Biochemist: The starting design is a 63-residue minibinder against a DUF2268 domain-containing protein from Deinococcus.

Target: MVEKALARFATELDLDGVDVVLMSSTFTLPETGVHGYAPNAHQVDLSVTPGSPAFQRLWLTEVPATLAHELHHVRRWRGPGYGKTLLEALVSEGLAQHFEAGYRGESPIYAQPTMDLAALWERAQPQLSAPHDHAAWFFGSPAQDFPRWGGYALGYELVRRFFAAQGGDAVSHANTPASAFEGAWWVSCLT

Starting binder: MTMLELARELAGPANAGELTRSSEQSTRSIRFQLSPDIVVVATPRRENGELVVIARIKYRERR

A model of the two together, with the target as the first chain:
Amino acid sequence: MVEKALARFATELDLDGVDVVLMSSTFTLPETGVHGYAPNAHQVDLSVTPGSPAFQRLWLTEVPATLAHELHHVRRWRGPGYGKTLLEALVSEGLAQHFEAGYRGESPIYAQPTMDLAALWERAQPQLSAPHDHAAWFFGSPAQDFPRWGGYALGYELVRRFFAAQGGDAVSHANTPASAFEGAWWVSCLT
Amino acid sequence: MTMLELARELAGPANAGELTRSSEQSTRSIRFQLSPDIVVVATPRRENGELVVIARIKYRERR
Repeated sequence: MVEKALARFATELDLDGVDVVLMSSTFTLPETGVHGYAPNAHQVDLSVTPGSPAFQRLWLTEVPATLAHELHHVRRWRGPGYGKTLLEALVSEGLAQHFEAGYRGESPIYAQPTMDLAALWERAQPQLSAPHDHAAWFFGSPAQDFPRWGGYALGYELVRRFFAAQGGDAVSHANTPASAFEGAWWVSCLT
Repeated sequence: MTMLELARELAGPANAGELTRSSEQSTRSIRFQLSPDIVVVATPRRENGELVVIARIKYRERR
């Protein structure tokens, strides 16, 4: 199951020369017992908490879905890179989440907004081209009034709007520069 | 589920037995082909025998 998913994603993303490192860790999402990380163009770190009840219940879906997400980051590292600015991070995560959603058949939990996205976009817009507090934007900070997973939800919606306007998907746009996505927020039509 | 059980899912049914035996010994890594494009190396950690598994998507030949 997981082996076939890995082969499928490598084919879909046209990837070779990638190490997927599987290790146990306590530092995983409590909801899934899994954490993925793609530090460069050649590696995915897949951390799991085998004793987590969530992991024991969900691993059959969550492991391949996380691999899809992280392998998309690997593809992007081989093009424009993951990026350093807020916009670049939003696009890299939005694209990876859409590729992951294609595998799951539904959006991941962190892509589903629990906050006012329009308000969060207004906060993001003046700093899109700047370095940013990545942990606050993507994992949250109550002290700074950042919601948990706000950046994930925002990136997912930005990329969704881009696809609605321009066509394509996370595969065909794996190498599209982040700058191309900036105007997509305003494309959503009749509102 | 354990790391060994998850590693067996990565290795697939053809390789699961060898992976289990290697883990029980806690002394050596094993290497096997999952497919023409994917090779796996599973290495027990010295301190506790816990497996670290690397599944490598191999480089394609250049023209």

How does it sit?

Structural biologist: Its third strand pairs with the target's strand from Gly17 to Leu22, and its first helix rests against target Leu22, Val48 and Trp59. All structures and binding outcomes here are computed, not measured.

Biochemist: Each step alters the best binder so far, the incumbent. Would p.Met3Tyr disrupt binding?

Structural biologist: Yes, predicted binding is severely disrupted. Binder Met3 nestles among target Leu22, Met23, Ser24 and Pro50, whereas the tyrosine variant cannot be placed reliably. A rigid ring may fit poorly there.

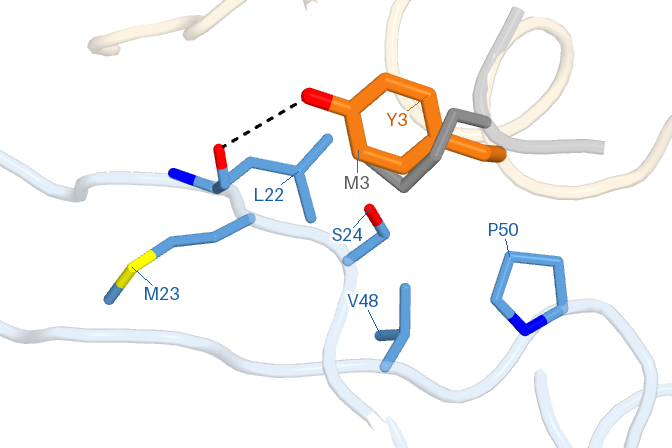
Binder p.Met3Tyr, with the old side chain gray, the new one orange, and target Leu22, Met23, Ser24, Val48 and Pro50 blue. Here and below, any dashes link polar atoms that lie close in one sampled model; the text goes by what most predictions agree on, which may be fewer bonds.

Biochemist: Is p.Arg60Lys an upgrade over the incumbent?

Structural biologist: Yes, a large predicted upgrade, and it is kept. Lysine gives up arginine's links to target Asp14, Leu15 and Asp16, but binder Tyr59 gains contacts with target Ala10 and Asp14, and binder Leu10 reaches target Leu6. The benefit may be indirect.

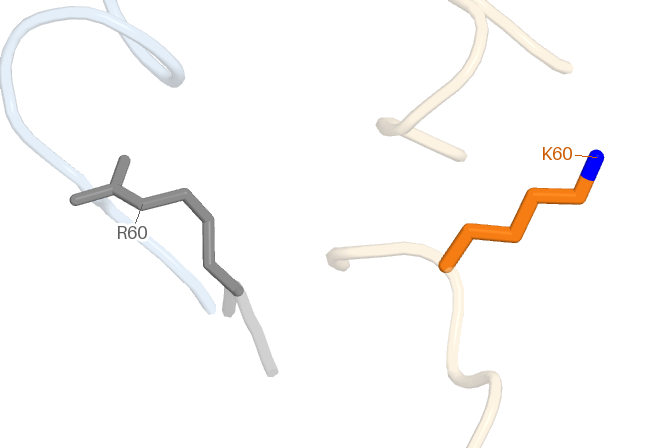
Binder p.Arg60Lys, with the old binder overlaid on the new pose.

Biochemist: With p.Ser23Leu/p.Ala55Val/p.Lys60Arg/p.Glu61Lys, would binding remain the same?

Structural biologist: No, it is predicted to increase, making this the incumbent. The binder slides, its residue 55 pairing with target Leu22 instead of Val20. Restored Arg60 forms a salt bridge with target Asp19, and new Lys61 with target Asp14. Binder Met1 gains backbone hydrogen bonds to target Pro50 and Gly51, while binder Leu23 makes no lasting contact. No substitution can be credited alone.

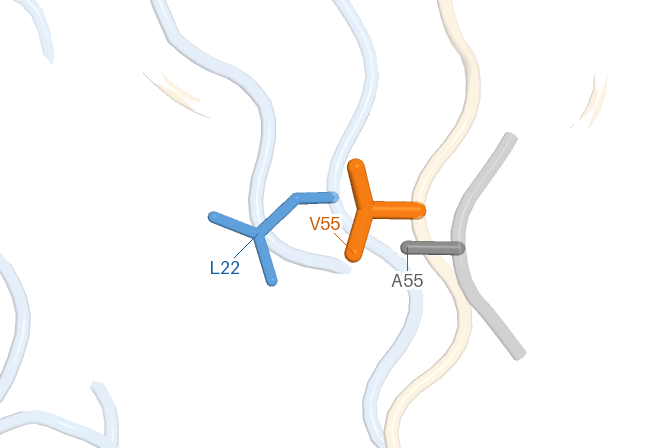
Binder p.Ala55Val beside target Leu22, with the old binder overlaid on the new pose.

Biochemist: Would p.Arg56Leu disrupt binding?

Structural biologist: No, modelled binding looks undisturbed, and the incumbent stays. Leucine still touches target Asp19 but loses the salt bridge and the contact with target Val21, so both seem dispensable.

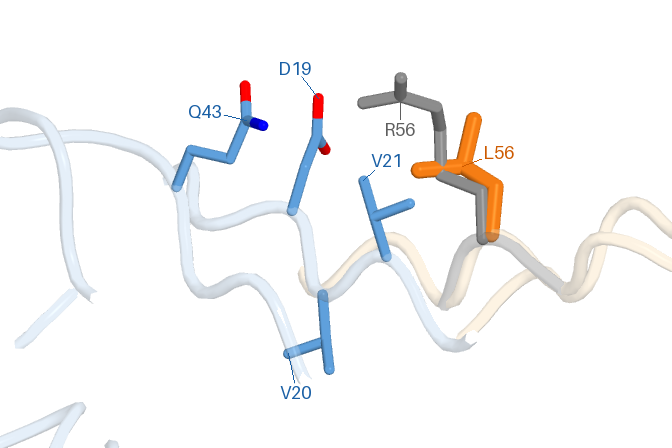
Binder p.Arg56Leu with target Asp19, Val20, Val21 and Gln43.

Biochemist: Is p.Arg60Lys an upgrade on this incumbent?

Structural biologist: No, a large predicted downgrade. Arginine's contacts with target Gly17, Val18 and Asp19 vanish, the binder moves, and its Met1 loses the bonds to target Pro50 and Gly51. The substitution that helped earlier now hurts, perhaps because the strand sits differently.

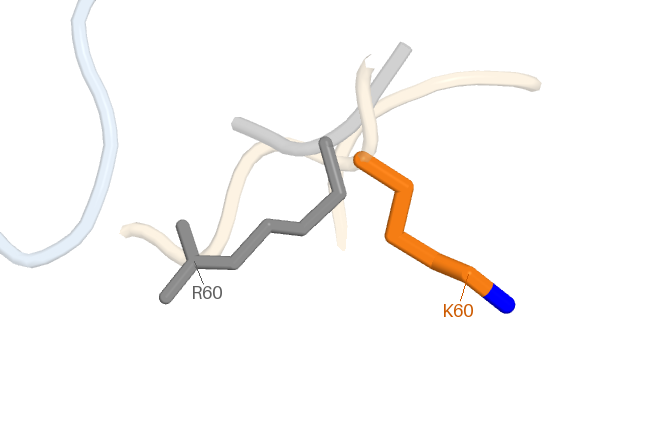
Binder p.Arg60Lys, with the old binder superimposed on the new pose.

Biochemist: If p.Leu34Arg were the only difference, would binding remain the same?

Structural biologist: No, it is expected to decrease. Leucine's packing against target Glu3 becomes a salt bridge, and binder Leu6 loses target Phe55. The charge pair may not repay the cost of shedding water.

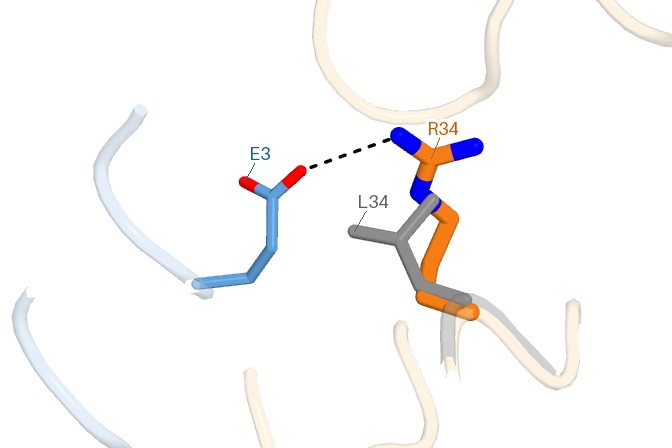
Binder p.Leu34Arg beside target Glu3.

Biochemist: Would p.Thr2Arg disrupt binding?

Structural biologist: Yes, severely, in the prediction. Either side chain only grazes target Pro50, and binder Leu6 trades target Phe55 for Leu22. These small changes do not explain so large a loss.

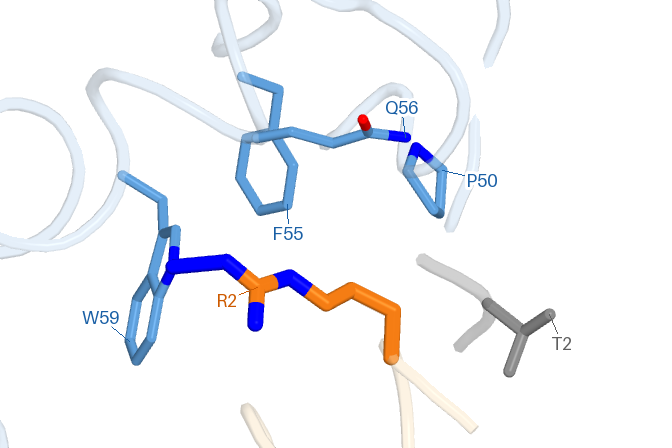
Binder p.Thr2Arg with target Pro50, Phe55, Gln56 and Trp59.

Biochemist: Is p.Arg56Val an upgrade?

Structural biologist: No, a predicted sideways move, so arginine stays. Valine suits strands and still lies against target Asp19 and Val21. Binder Lys58 takes over the salt bridge, which may compensate.

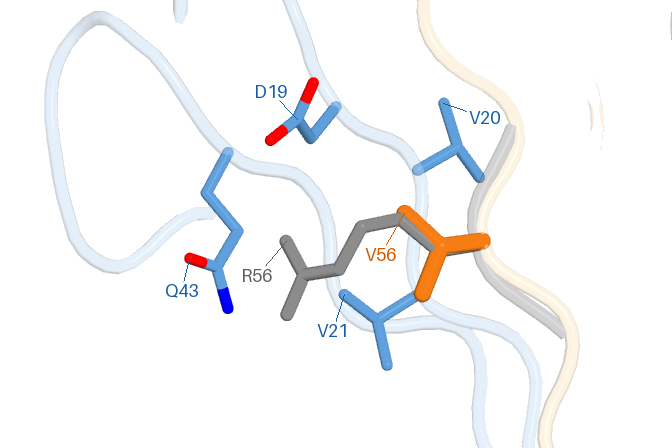
Binder p.Arg56Val with target Asp19, Val20, Val21 and Gln43.

Biochemist: With p.Val53Glu alone, would binding stay the same?

Structural biologist: No, it is predicted to decrease. Valine skims target Leu22; glutamate also brushes target Met23 and Ser24 but finds no charged partner. An unpaired charge beside nonpolar residues may be the cost.

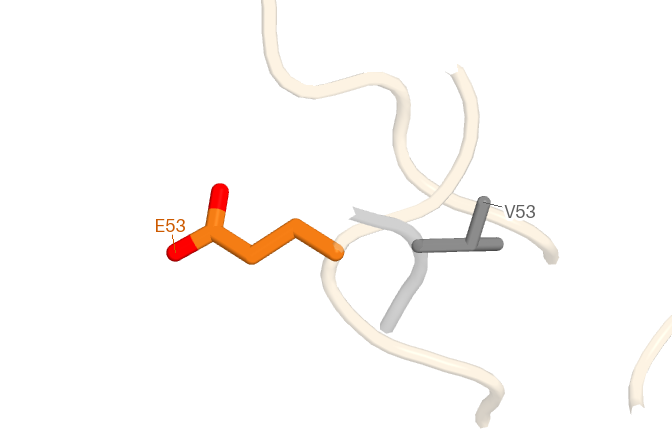
Binder p.Val53Glu in its loop.

Biochemist: Would p.Val55Tyr disrupt binding?

Structural biologist: Yes, modelled binding weakens. Tyrosine keeps the backbone bond to target Leu22 and adds packing there, but binder Leu6 loses target Trp59 and binder Ile57 loses target Leu6. The bulky ring may displace its neighbours.

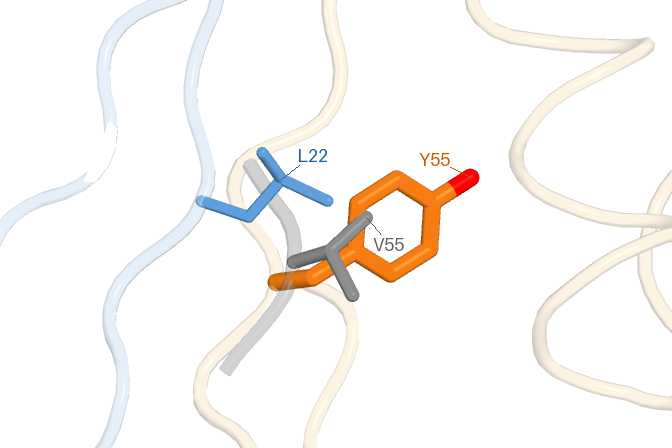
Binder p.Val55Tyr beside target Leu22.

Biochemist: Is p.Val53Asp/p.Val55Tyr/p.Lys58Tyr/p.Arg60His an upgrade?

Structural biologist: No, a steep predicted downgrade. Binder Tyr58 touches target Asp19 as lysine did, but histidine lacks arginine's bonds to target Val18 and Asp19. The step also includes binder Tyr55 and an acid at 53, echoing earlier losses, so blame cannot be assigned singly.

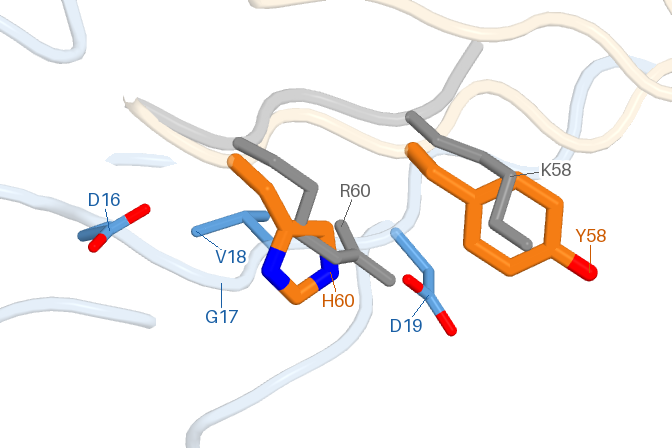
Binder p.Arg60His/p.Lys58Tyr with target Asp16, Gly17, Val18 and Asp19.

Biochemist: If p.Arg60His were the only difference, would binding remain the same?

Structural biologist: Yes, it is predicted to stay about level, and the incumbent stands. Histidine merely skirts target Asp16 and Gly17, while binder Lys58 picks up the salt bridge to target Asp19. Arginine's bonds therefore look replaceable, provided the binder stays in place.

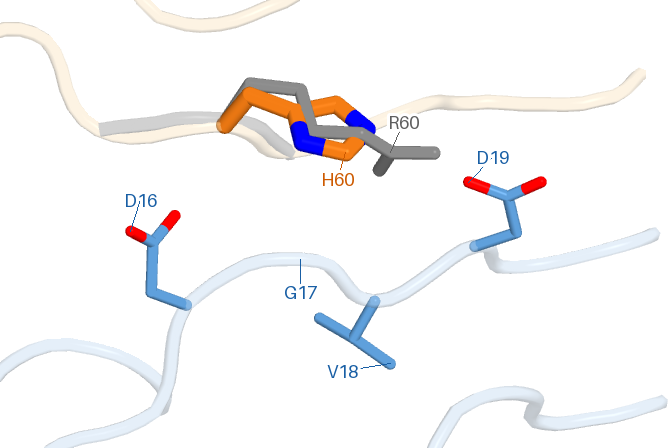
Binder p.Arg60His with target Asp16, Gly17, Val18 and Asp19.

Biochemist: Would p.Met3Glu/p.Val53Pro/p.Ile54Glu/p.Val55Ile disrupt binding?

Structural biologist: Yes, computed binding falls sharply. Binder Glu3 hydrogen-bonds to target Ser24 but loses methionine's contact with target Pro50. Binder Glu54 and Ile55 lean on target Val21 and Leu22 respectively, and the proline makes no stable contact. Charge in methionine's largely nonpolar site is a plausible cause, though not isolated.

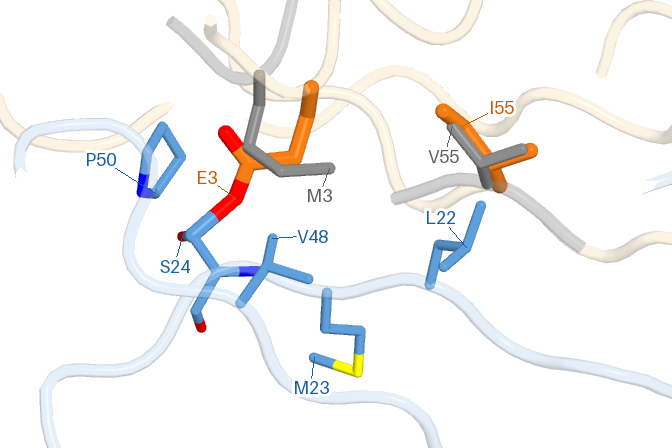
Binder p.Met3Glu/p.Val55Ile with target Leu22, Met23, Ser24, Val48 and Pro50.

Biochemist: Is p.Ser35Glu an upgrade?

Structural biologist: No, a predicted downgrade. This serine in the binder's first strand has no regular target partner, whereas glutamate lands near target Glu3. The like charges probably repel.

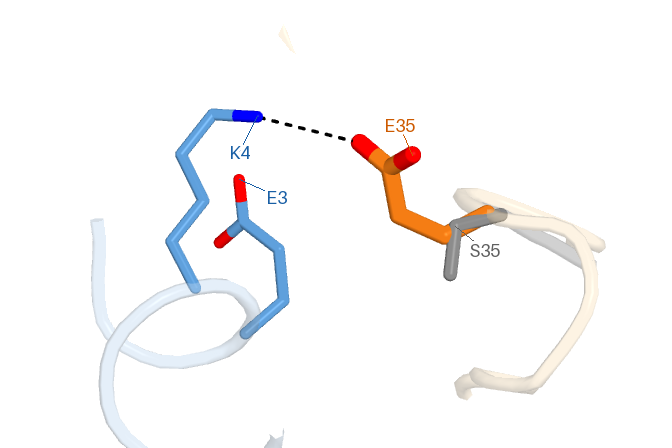
Binder p.Ser35Glu with target Glu3 and Lys4.

Biochemist: With only p.Val53Pro, would binding remain the same?

Structural biologist: No, it is predicted to increase, and this becomes the incumbent. Like valine, proline hardly reaches target Leu22, but binder Leu10 now meets that residue, and binder Arg45 bonds to the backbone of target Ser24. Proline may stiffen the loop in a useful shape.

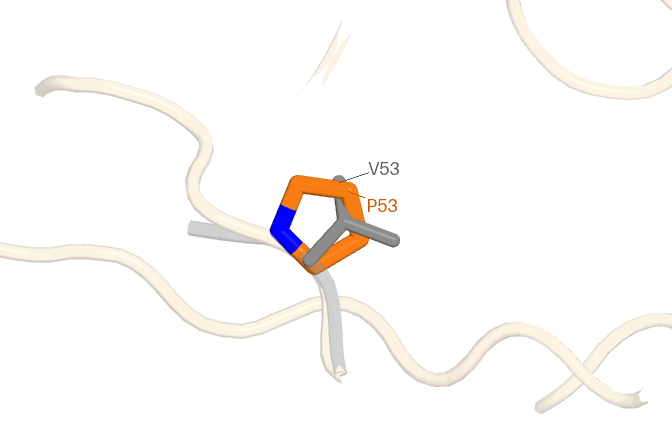
Binder p.Val53Pro in its loop.

Biochemist: Would p.Thr2Met/p.Leu6Glu/p.Ile54Leu/p.Tyr59His disrupt binding?

Structural biologist: Yes, predicted binding drops greatly. Binder residue 6 leaves target Phe55 and Trp59 and brings a negative charge near target Glu3. Binder His59 keeps the strand pairing but covers less of the target than tyrosine. Binder Met2 reaches the vacated aromatic rings, and residue 54 swaps target Met23 for Val21. Lost nonpolar packing and repulsion may both contribute.

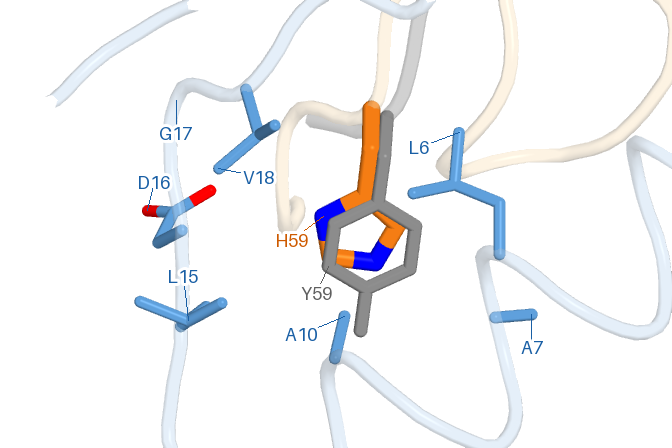
Binder p.Tyr59His with target Leu6, Ala7, Ala10 and Leu15 through Val18.

Biochemist: Is p.Met3Asp/p.Leu10Arg/p.Tyr59Ile/p.Arg60Asn an upgrade?

Structural biologist: No, a large predicted downgrade. Now charged, binder positions 3 and 10 lose their hold on target Leu22 and its surroundings. Binder Ile59 keeps its backbone bonds but packs only against target Leu6, and binder Asn60 lacks the salt bridge. Reduced hydrophobic contact probably matters, though the effects cannot be separated.

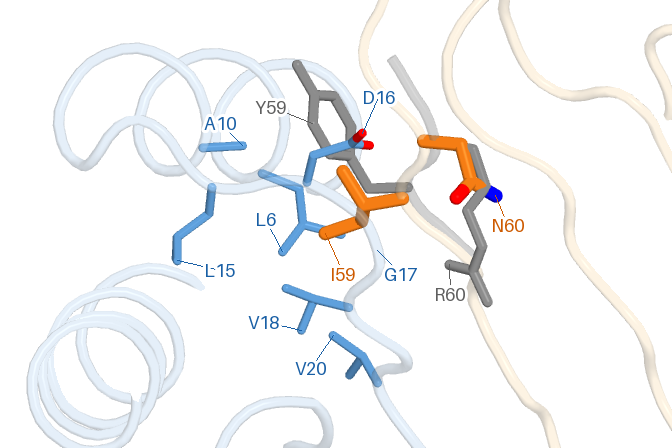
Binder p.Tyr59Ile/p.Arg60Asn with target Leu6, Ala10, Leu15 through Val18, and Val20.

Biochemist: If p.Ile38Tyr were the only difference, would binding remain the same?

Structural biologist: Yes, roughly, by prediction, so isoleucine stays. From the binder's second strand, both touch target Glu3; tyrosine adds a hydrogen bond to its backbone and reaches target Leu6. However, binder Ile57 loses target Val2 and Leu6, so gains and losses may cancel.

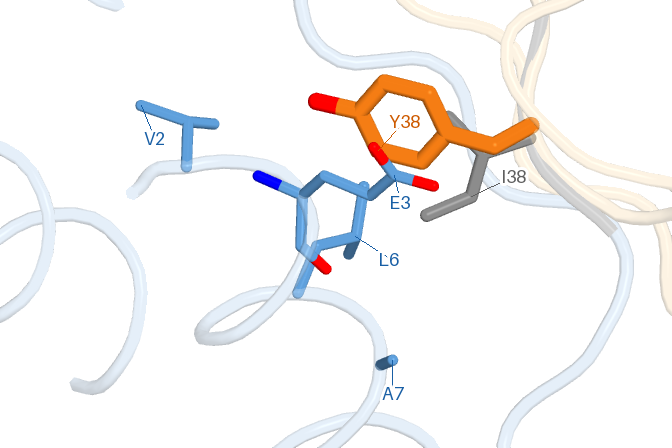
Binder p.Ile38Tyr with target Val2, Glu3, Leu6 and Ala7.

Biochemist: Which design ranks highest overall?

Structural biologist: The one carrying p.Ser23Leu/p.Val53Pro/p.Ala55Val/p.Glu61Lys. Its interface is confidently modelled, and its predicted binding is far better than the start's.

Final binder: MTMLELARELAGPANAGELTRSLEQSTRSIRFQLSPDIVVVATPRRENGELVPIVRIKYRKRR

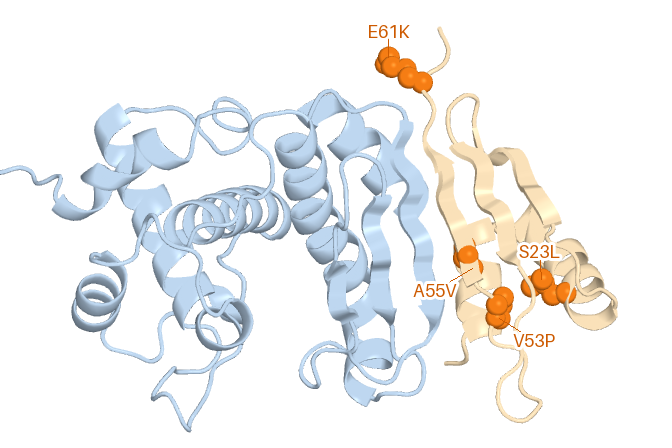
The final complex, with the target pale blue, the binder pale orange, and side chains that differ from the start as orange spheres.

Biochemist: So what does this target want from a binder?

Structural biologist: The predictions favor a paired strand flanked by nonpolar packing. Binder Val55, Ile57 and Tyr59 bond to the target backbone at Leu22, Val20, Val18 and Gly17, with a compact side chain preferred at 55 and the tyrosine covering target Leu6, Ala7 and Ala10. Hydrophobic binder Met1, Met3, Leu6 and Leu10 cover the patch around target Leu22, Pro50, Phe55 and Trp59. Proline suits binder position 53, and basic residues along and just beyond the strand face the target's aspartates, although 56 tolerates leucine or valine and 60 tolerates histidine.

On the binder, the predictions disfavor tyrosine at 3 or 55, glutamate at 35 or 53, arginine at 2 or 34, and lysine at 60 once the strand has slid. Charges at 3, 6 and 10 also look best avoided, though that evidence comes only from combined substitutions.